# Nanobody substitutions against a Hyphomonas beringensis HTH protein

The target is the DNA binding HTH domain-containing protein from Hyphomonas beringensis.

Target sequence, possibly a single domain: MEAISPIPIKDESGELRALQDVERDILQYAIDFYDGHMSEVSRRLGIGRSTLYRKVREYDLDVRAEREAS

Starting nanobody, numbered sequentially rather than by an antibody scheme: QVQLVESGGGSVQAGGSLRLSCAASGYSLSNHIVAWFRQAPGKGDERVAVIASAFGLTNYADSVKGRFTISQDNAKNTVYLQMNSLKPEDTALYYCASRKFGYGRRTPLNWGQGTQVTVSS

All structures and outcomes here are computed, not measured, with each change judged by how a structure predictor rates the interface.

## CDR3 and the target's acidic residues

Step 1 makes the substitution Y103D in the nanobody's CDR3, and predicted binding is improved. The tyrosine rests against target P8, whereas the aspartate gives up that contact and sits near target D25. Two neighboring negative charges do not explain a gain. Binder R106 does pick up a hydrogen bond to the backbone of target D60, so the benefit may be indirect. This design becomes the current lead.

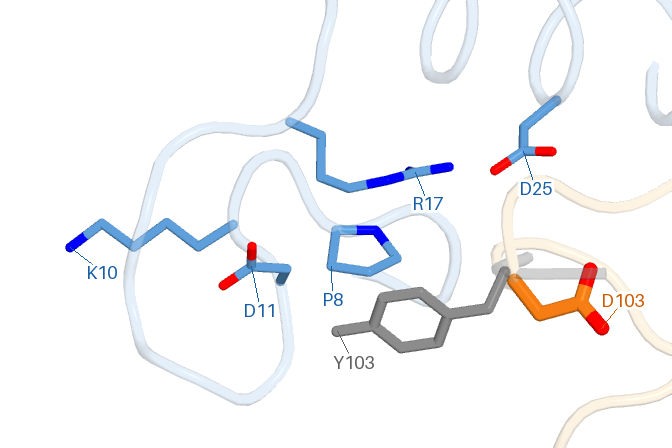
Y103D is shown with the old side chain in gray, the new one in orange, and target residues including P8, R17 and D25 in blue. Only one of the repeated predictions is pictured each time, with dashes for its possible hydrogen bonds; the text follows the consensus of the predictions, so the two can differ.

Step 2, R99I, is inferior by the score and is not kept. Binder R99 lies against target Q28 and forms salt bridges with target D32 and D62. With isoleucine there, the nanobody cannot be placed reliably. A likely reason is that a short hydrocarbon side chain offers neither the reach nor the charge to pair with those carboxylates.

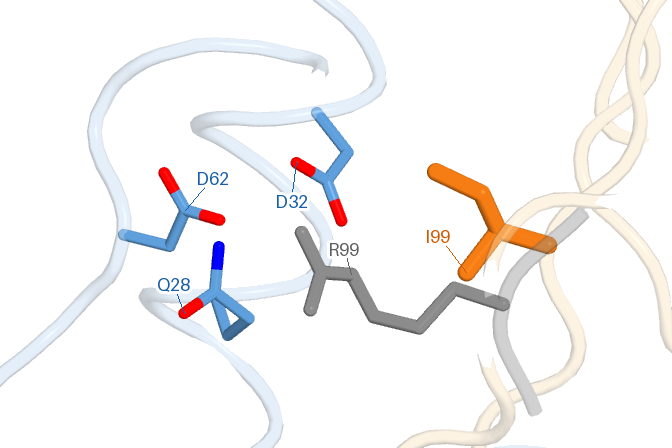
R99I is shown beside target Q28, D32 and D62.

Step 3 combines A54V, R99Y and G102K, and predicted binding is greatly reduced. In the current lead, A54 in CDR2 touches target P6, binder R99 makes its salt bridges, and binder G102 grazes the target around P8, R17 and D25. The variant has no dependable binding geometry and is dropped. Losing the arginine probably contributes, given step 2, but the three effects cannot be separated.

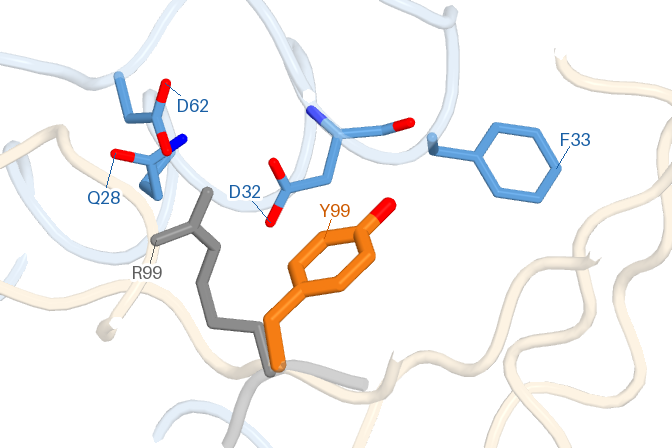
R99Y is overlaid on the earlier design's pose, with target Q28, D32, F33 and D62.

Step 4 tests L109E alone, which is computed to be strongly unfavorable. The leucine, late in CDR3, makes a nonpolar contact with target A65, while the glutamate variant has no trustworthy placement. A negative charge may be poorly tolerated so close to target D62. The current lead keeps its leucine.

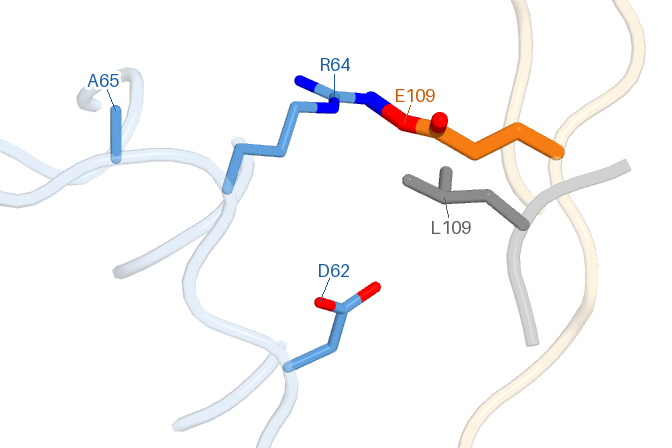
L109E appears with target D62, R64 and A65.

Step 5 brings L57W, G102I and G104R, and the result is far inferior by the score. L57 in CDR2 leans on target F33, binder G102 makes only glancing contact, and the backbone of binder G104 hydrogen bonds to target D25. All three replacements add bulk, which could crowd the interface or reshape CDR3, but the predicted complex is too uncertain to tell. None is kept.

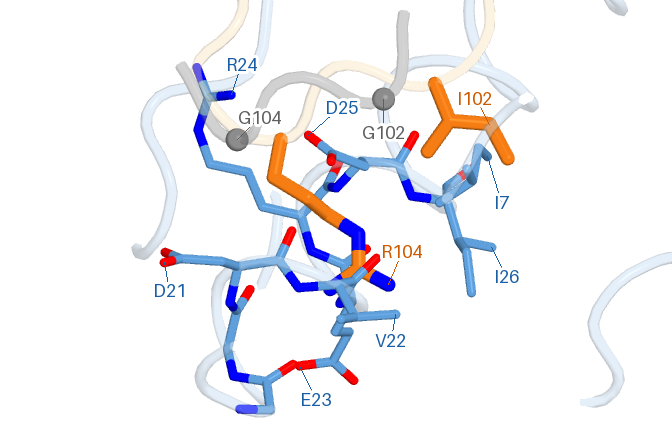
G104R and G102I are laid onto the earlier design's pose, near target I7 and the stretch from L19 to I26.

## The loops around target Y29, D32 and F33

In step 6, I33V, G102T and L109G together sharply reduce predicted binding. I33 in CDR1 nestles against Y29, D32 and F33 on a target helix, and valine is one carbon smaller. Glycine removes the binder side chain that meets target A65, while threonine restricts a flexible point in CDR3. Any of these might matter, and no reliable structure emerges to distinguish them. The current lead stands.

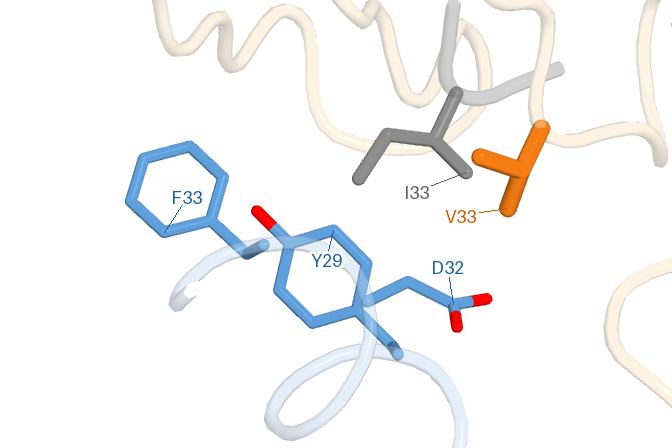
I33V is drawn with target Y29, D32 and F33.

Step 7 pairs I33M with F101Y and is computed to be favorable. Methionine keeps the isoleucine's contacts with target Y29, D32 and F33. In CDR3, F101 touches target P6, whereas Y101 lies along target Q28, Y29 and D32 and hydrogen bonds to D32. Binder R106 loses its bond to the target D60 backbone.

Tyrosine plausibly suits this site because it offers a ring for packing and a hydroxyl for the carboxylate, although methionine may share the credit. Both substitutions join Y103D in the current lead.

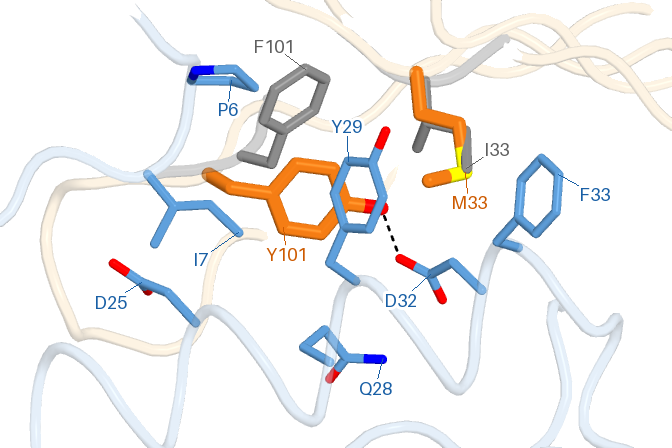
F101Y and I33M are shown among target residues including P6, Q28, Y29, D32 and F33.

Step 8 introduces S30R, G102E and L109P, giving a design that is superior by the score. In CDR1, S30 has no consistent partner, and R30 only brushes target M1. Binder G102, whose backbone by now hydrogen bonds to target R17 and D25, gives way to a glutamate resting on target I4. Proline trades the leucine's contact with target A65 for a faint one with E66.

The nanobody also shifts. Binder D45, A52 and F55 gain contacts with target R67, F33 and I7, respectively. Binder F37 leaves target A65, and binder R99 leaves target Q28 and D32, pairing now with E66. The gain may come from this overall reseating, and no single substitution can claim it. All three are carried forward.

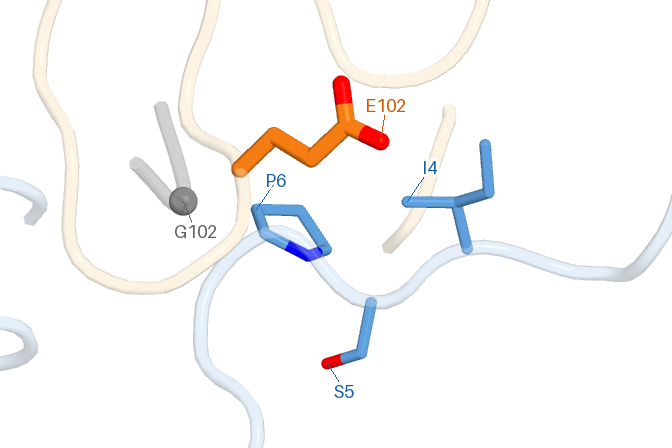
G102E is shown near target I4, S5 and P6, with the old binder laid onto the new pose.

Step 9 is Y101R alone, and predicted binding is greatly reduced. The tyrosine contacts target P6, Y29 and D32 and hydrogen bonds to D32. Arginine lies against target Q28 and Y29 but forms no salt bridge with D32, and a new bond from binder R106 to the target R64 backbone does not compensate. This site appears to prefer a hydroxyl-bearing ring to a positive charge, so Y101 stays.

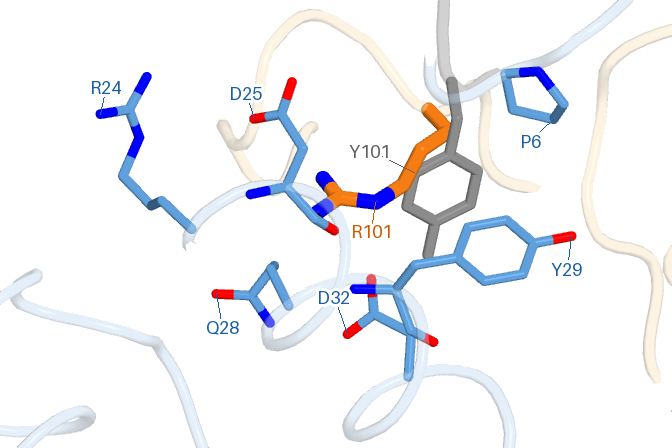
Y101R appears with target residues including P6, Q28, Y29 and D32.

Step 10, with M33Y, L57V and P109H, is computed to be highly unfavorable. Binder M33 and L57 both touch target F33, while binder P109 skims target E66. A rigid ring may fit poorly where flexible methionine sits, and valine may fall short of leucine's reach. These remain guesses, since the variant finds no convincing placement. It is set aside.

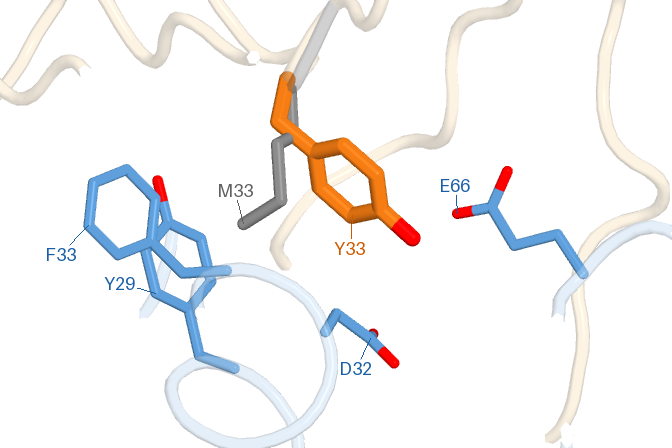
M33Y is superimposed on the earlier design's pose beside target Y29, D32, F33 and E66.

Step 11 makes two CDR1 substitutions, R30Y and M33V, and is far inferior to the current lead by the score. Binder R30 has only a marginal contact with target M1, whereas binder M33 covers target Y29, D32 and F33. That makes the shorter valine a reasonable suspect, but it is never tested alone, and the new contacts cannot be read with confidence. Neither is retained.

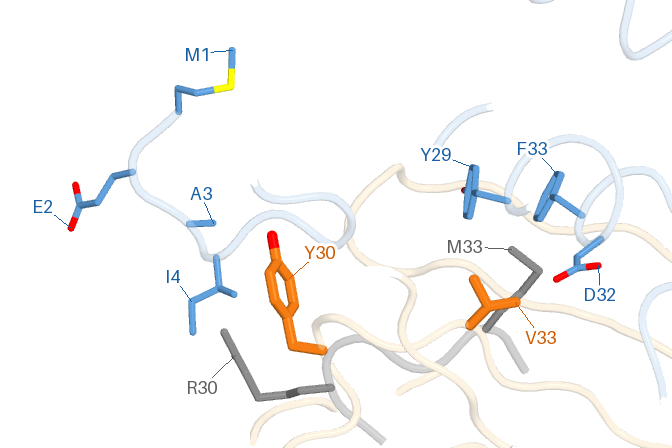
M33V and R30Y are shown with target M1 through I4, Y29, D32 and F33.

## CDR3 and CDR2 from target P6 to E66

With N31Y, R99Y and Y101R in step 12, predicted binding is much reduced. Binder position 31 touches target I4 either way. Binder Y99 rests on target D32 in place of the salt bridge to E66. Binder R101 contacts target P6 and hydrogen bonds to its backbone, but loses Y29 and D32, and the nanobody shifts. The result fits step 9, though the other substitutions may add to it. The current lead is unchanged.

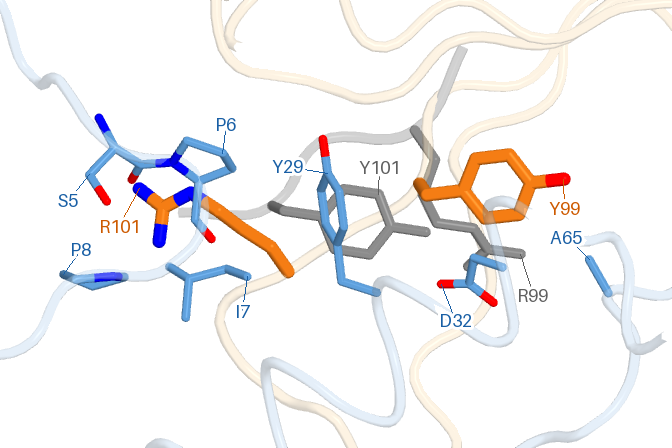
Y101R and R99Y are drawn with target S5 through P8, Y29, D32 and A65.

Step 13 tries S28D, A97V and R99K, a combination computed to be unfavorable. Binder positions 28 and 97 have no lasting target contact before or after. Lysine keeps the charge at 99 but pairs with target D32 instead of E66. The nanobody moves, and binder D45, N59 and Y101 lose target R67, Y34 and P6, respectively. Charge alone may not replace arginine, although the other substitutions could act indirectly. The set is dropped.

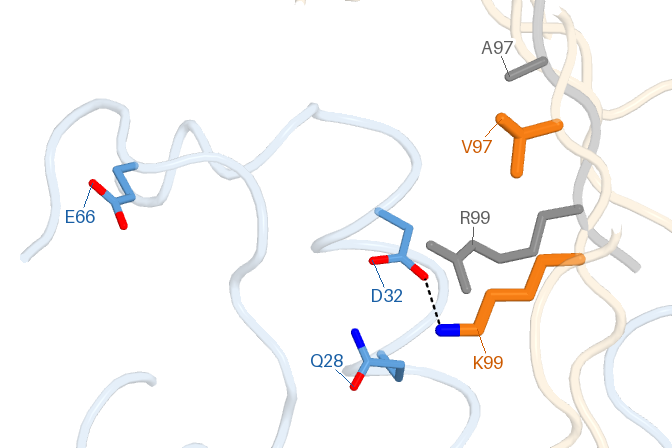
R99K and A97V appear with target Q28, D32 and E66.

Step 14 applies F55I, T58I and G104Y, and the score rates it far inferior. In CDR2, I55 keeps the phenylalanine's contacts with target P6 and Y29 but misses I7, while position 58 still only grazes target F33. Binder Y104 meets target Q28, replacing the glycine's faint contacts. Binder A52 and A54 lose target Y29 and P6, respectively, suggesting a looser CDR2 fit whose cause is not isolated. Nothing is carried forward.

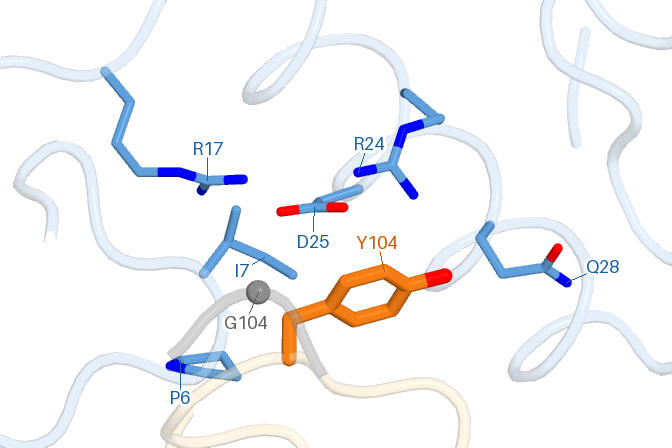
G104Y is shown among target P6, I7, R17, R24, D25 and Q28.

Step 15, the single substitution R99H, greatly reduces predicted binding. The salt bridge to target E66 disappears, histidine hardly reaches target D32, and binder D45 loses target R67. Histidine is shorter than arginine and mostly neutral at physiological pH, which probably makes it a poor partner for this acidic patch. R99 remains.

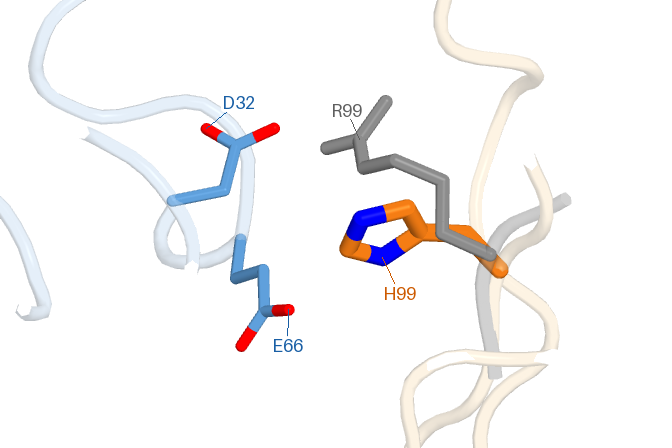
R99H is shown with target D32 and E66.

Step 16 alters CDR3 with Y101K, E102Y and G104E, and is computed to be very unfavorable. It removes the tyrosine that bonds to target D32, replaces the glutamate on target I4, and adds an acid near target D25. The variant's placement is unresolved, so these effects cannot be weighed, though losing Y101 is also costly in step 9. The current lead holds.

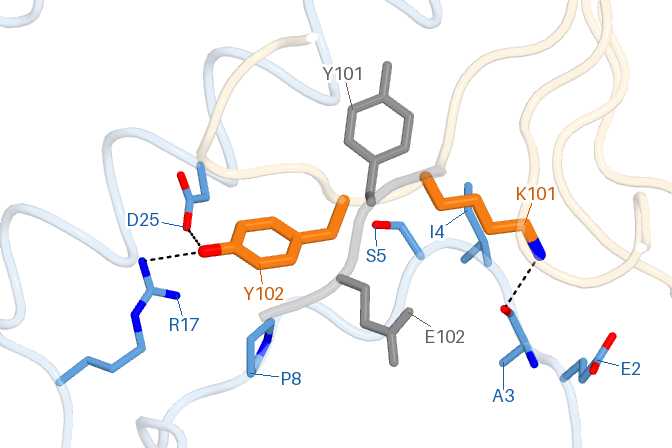
Y101K and E102Y appear with target residues including I4, P8, R17 and D25.

In step 17, S28T, M33I and R99G leave predicted binding far below that of the current lead. Binder S28 has no stable target contact, and M33I restores the starting residue against the target helix. Glycine at 99 removes the side chain that pairs with target E66, a plausible cause given the other results there. No reliable complex is available to check this, and the variant is discarded.

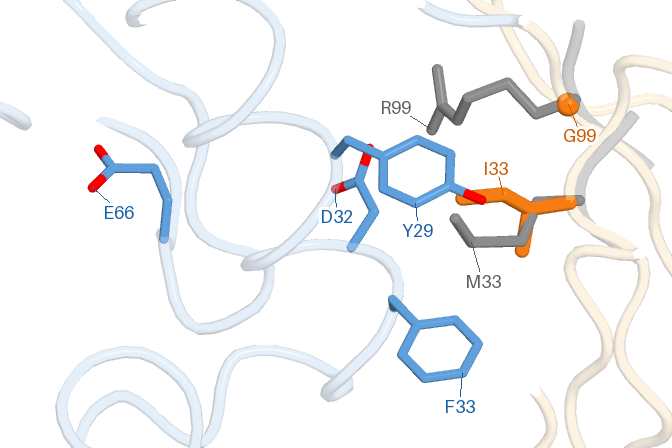
M33I and R99G are drawn beside target Y29, D32, F33 and E66.

## The surroundings of target F33 and D32

Step 18 places L57R and T58R in CDR2 and is markedly inferior by the score. Binder R57 still lies on target F33, but brings its charge near target R44, while position 58 stays peripheral. Binder R105 gains a salt bridge to target D32 as binder Y101 loses both its packing and its hydrogen bond there. Repulsion and this CDR3 rearrangement could both contribute. Neither arginine is kept.

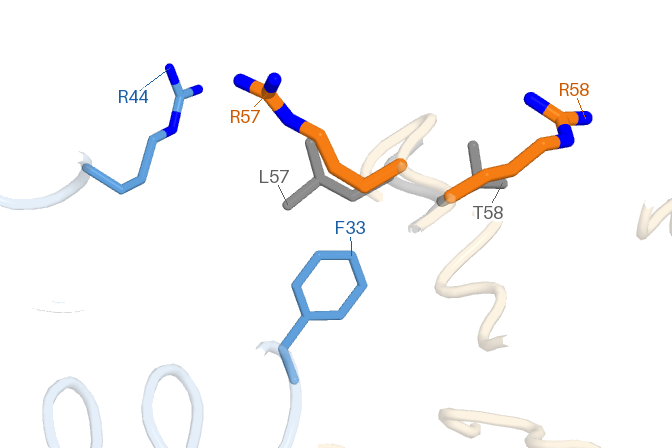
L57R and T58R are shown with target F33 and R44.

Step 19 combines R30I, R99I and T107V, and predicted binding is reduced. Binder position 30 loses its light touch on target M1, and binder position 107 has no regular partner in either form. Isoleucine at 99 sits against target D32 but cannot replace the salt bridge to E66. The nanobody shifts and sheds contacts with target I7, Y34 and R67. This agrees with step 2, although R99I is not isolated here. The current lead stays.

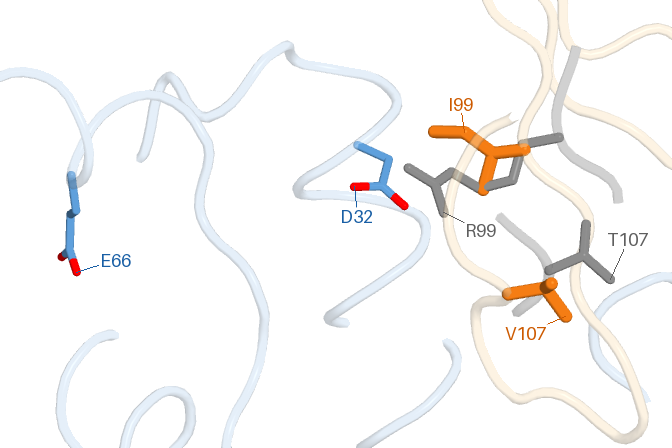
R99I and T107V appear with target D32 and E66.

## The whole interface

The best design overall comes from step 8 and carries S30R, I33M, F101Y, G102E, Y103D and L109P. Its predicted binding is greatly improved over the start, and its interface is modelled with moderate confidence.

Final sequence: QVQLVESGGGSVQAGGSLRLSCAASGYSLRNHMVAWFRQAPGKGDERVAVIASAFGLTNYADSVKGRFTISQDNAKNTVYLQMNSLKPEDTALYYCASRKYEDGRRTPPNWGQGTQVTVSS

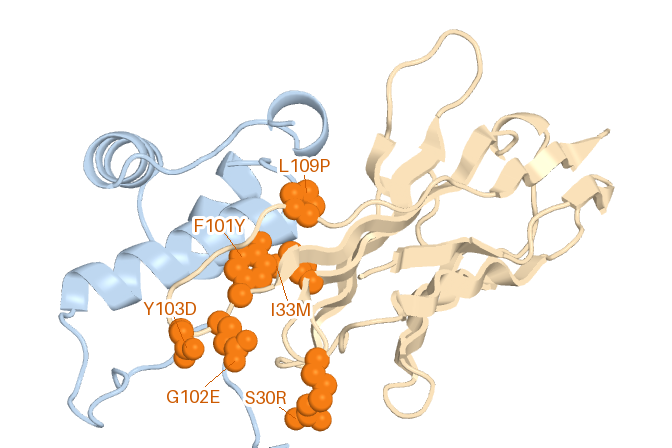
The final complex shows the target in pale blue and the binder in pale orange, with side chains that differ from the start as orange spheres.

The predictions favor a binder that covers target Y29 and F33 with mostly nonpolar side chains. Binder M33, V50, A52, F55 and L57 provide that surface, with A54 and F55 extending it to target P6. Around it, binder N31 and E102 meet target I4, and binder N59 meets target F33 and Y34. The framework contributes too, although it is never varied: R47 hydrogen bonds to the backbone of target D32 and F33, while D45 and W111 contact target R67.

For the target's acidic residues, the predictions favor tyrosine at binder 101, packing on the helix and bonding to D32, and arginine at binder 99, reaching E66. Single substitutions support both preferences. Binder R106 adds salt bridges to target D32 and D62. Aspartate is preferred to tyrosine at binder 103 for reasons the contacts leave unclear, and binder R30, E102 and P109 are supported only as a group.

The predictions argue against replacing binder R99 or Y101 and against glutamate at 109. Less directly, since the evidence comes from combinations, they disfavor valine or tyrosine at 33, replacing F55 or L57, and adding a large side chain at 104. Positive charge appears useful where it reaches a target carboxylate without displacing the aromatic contacts.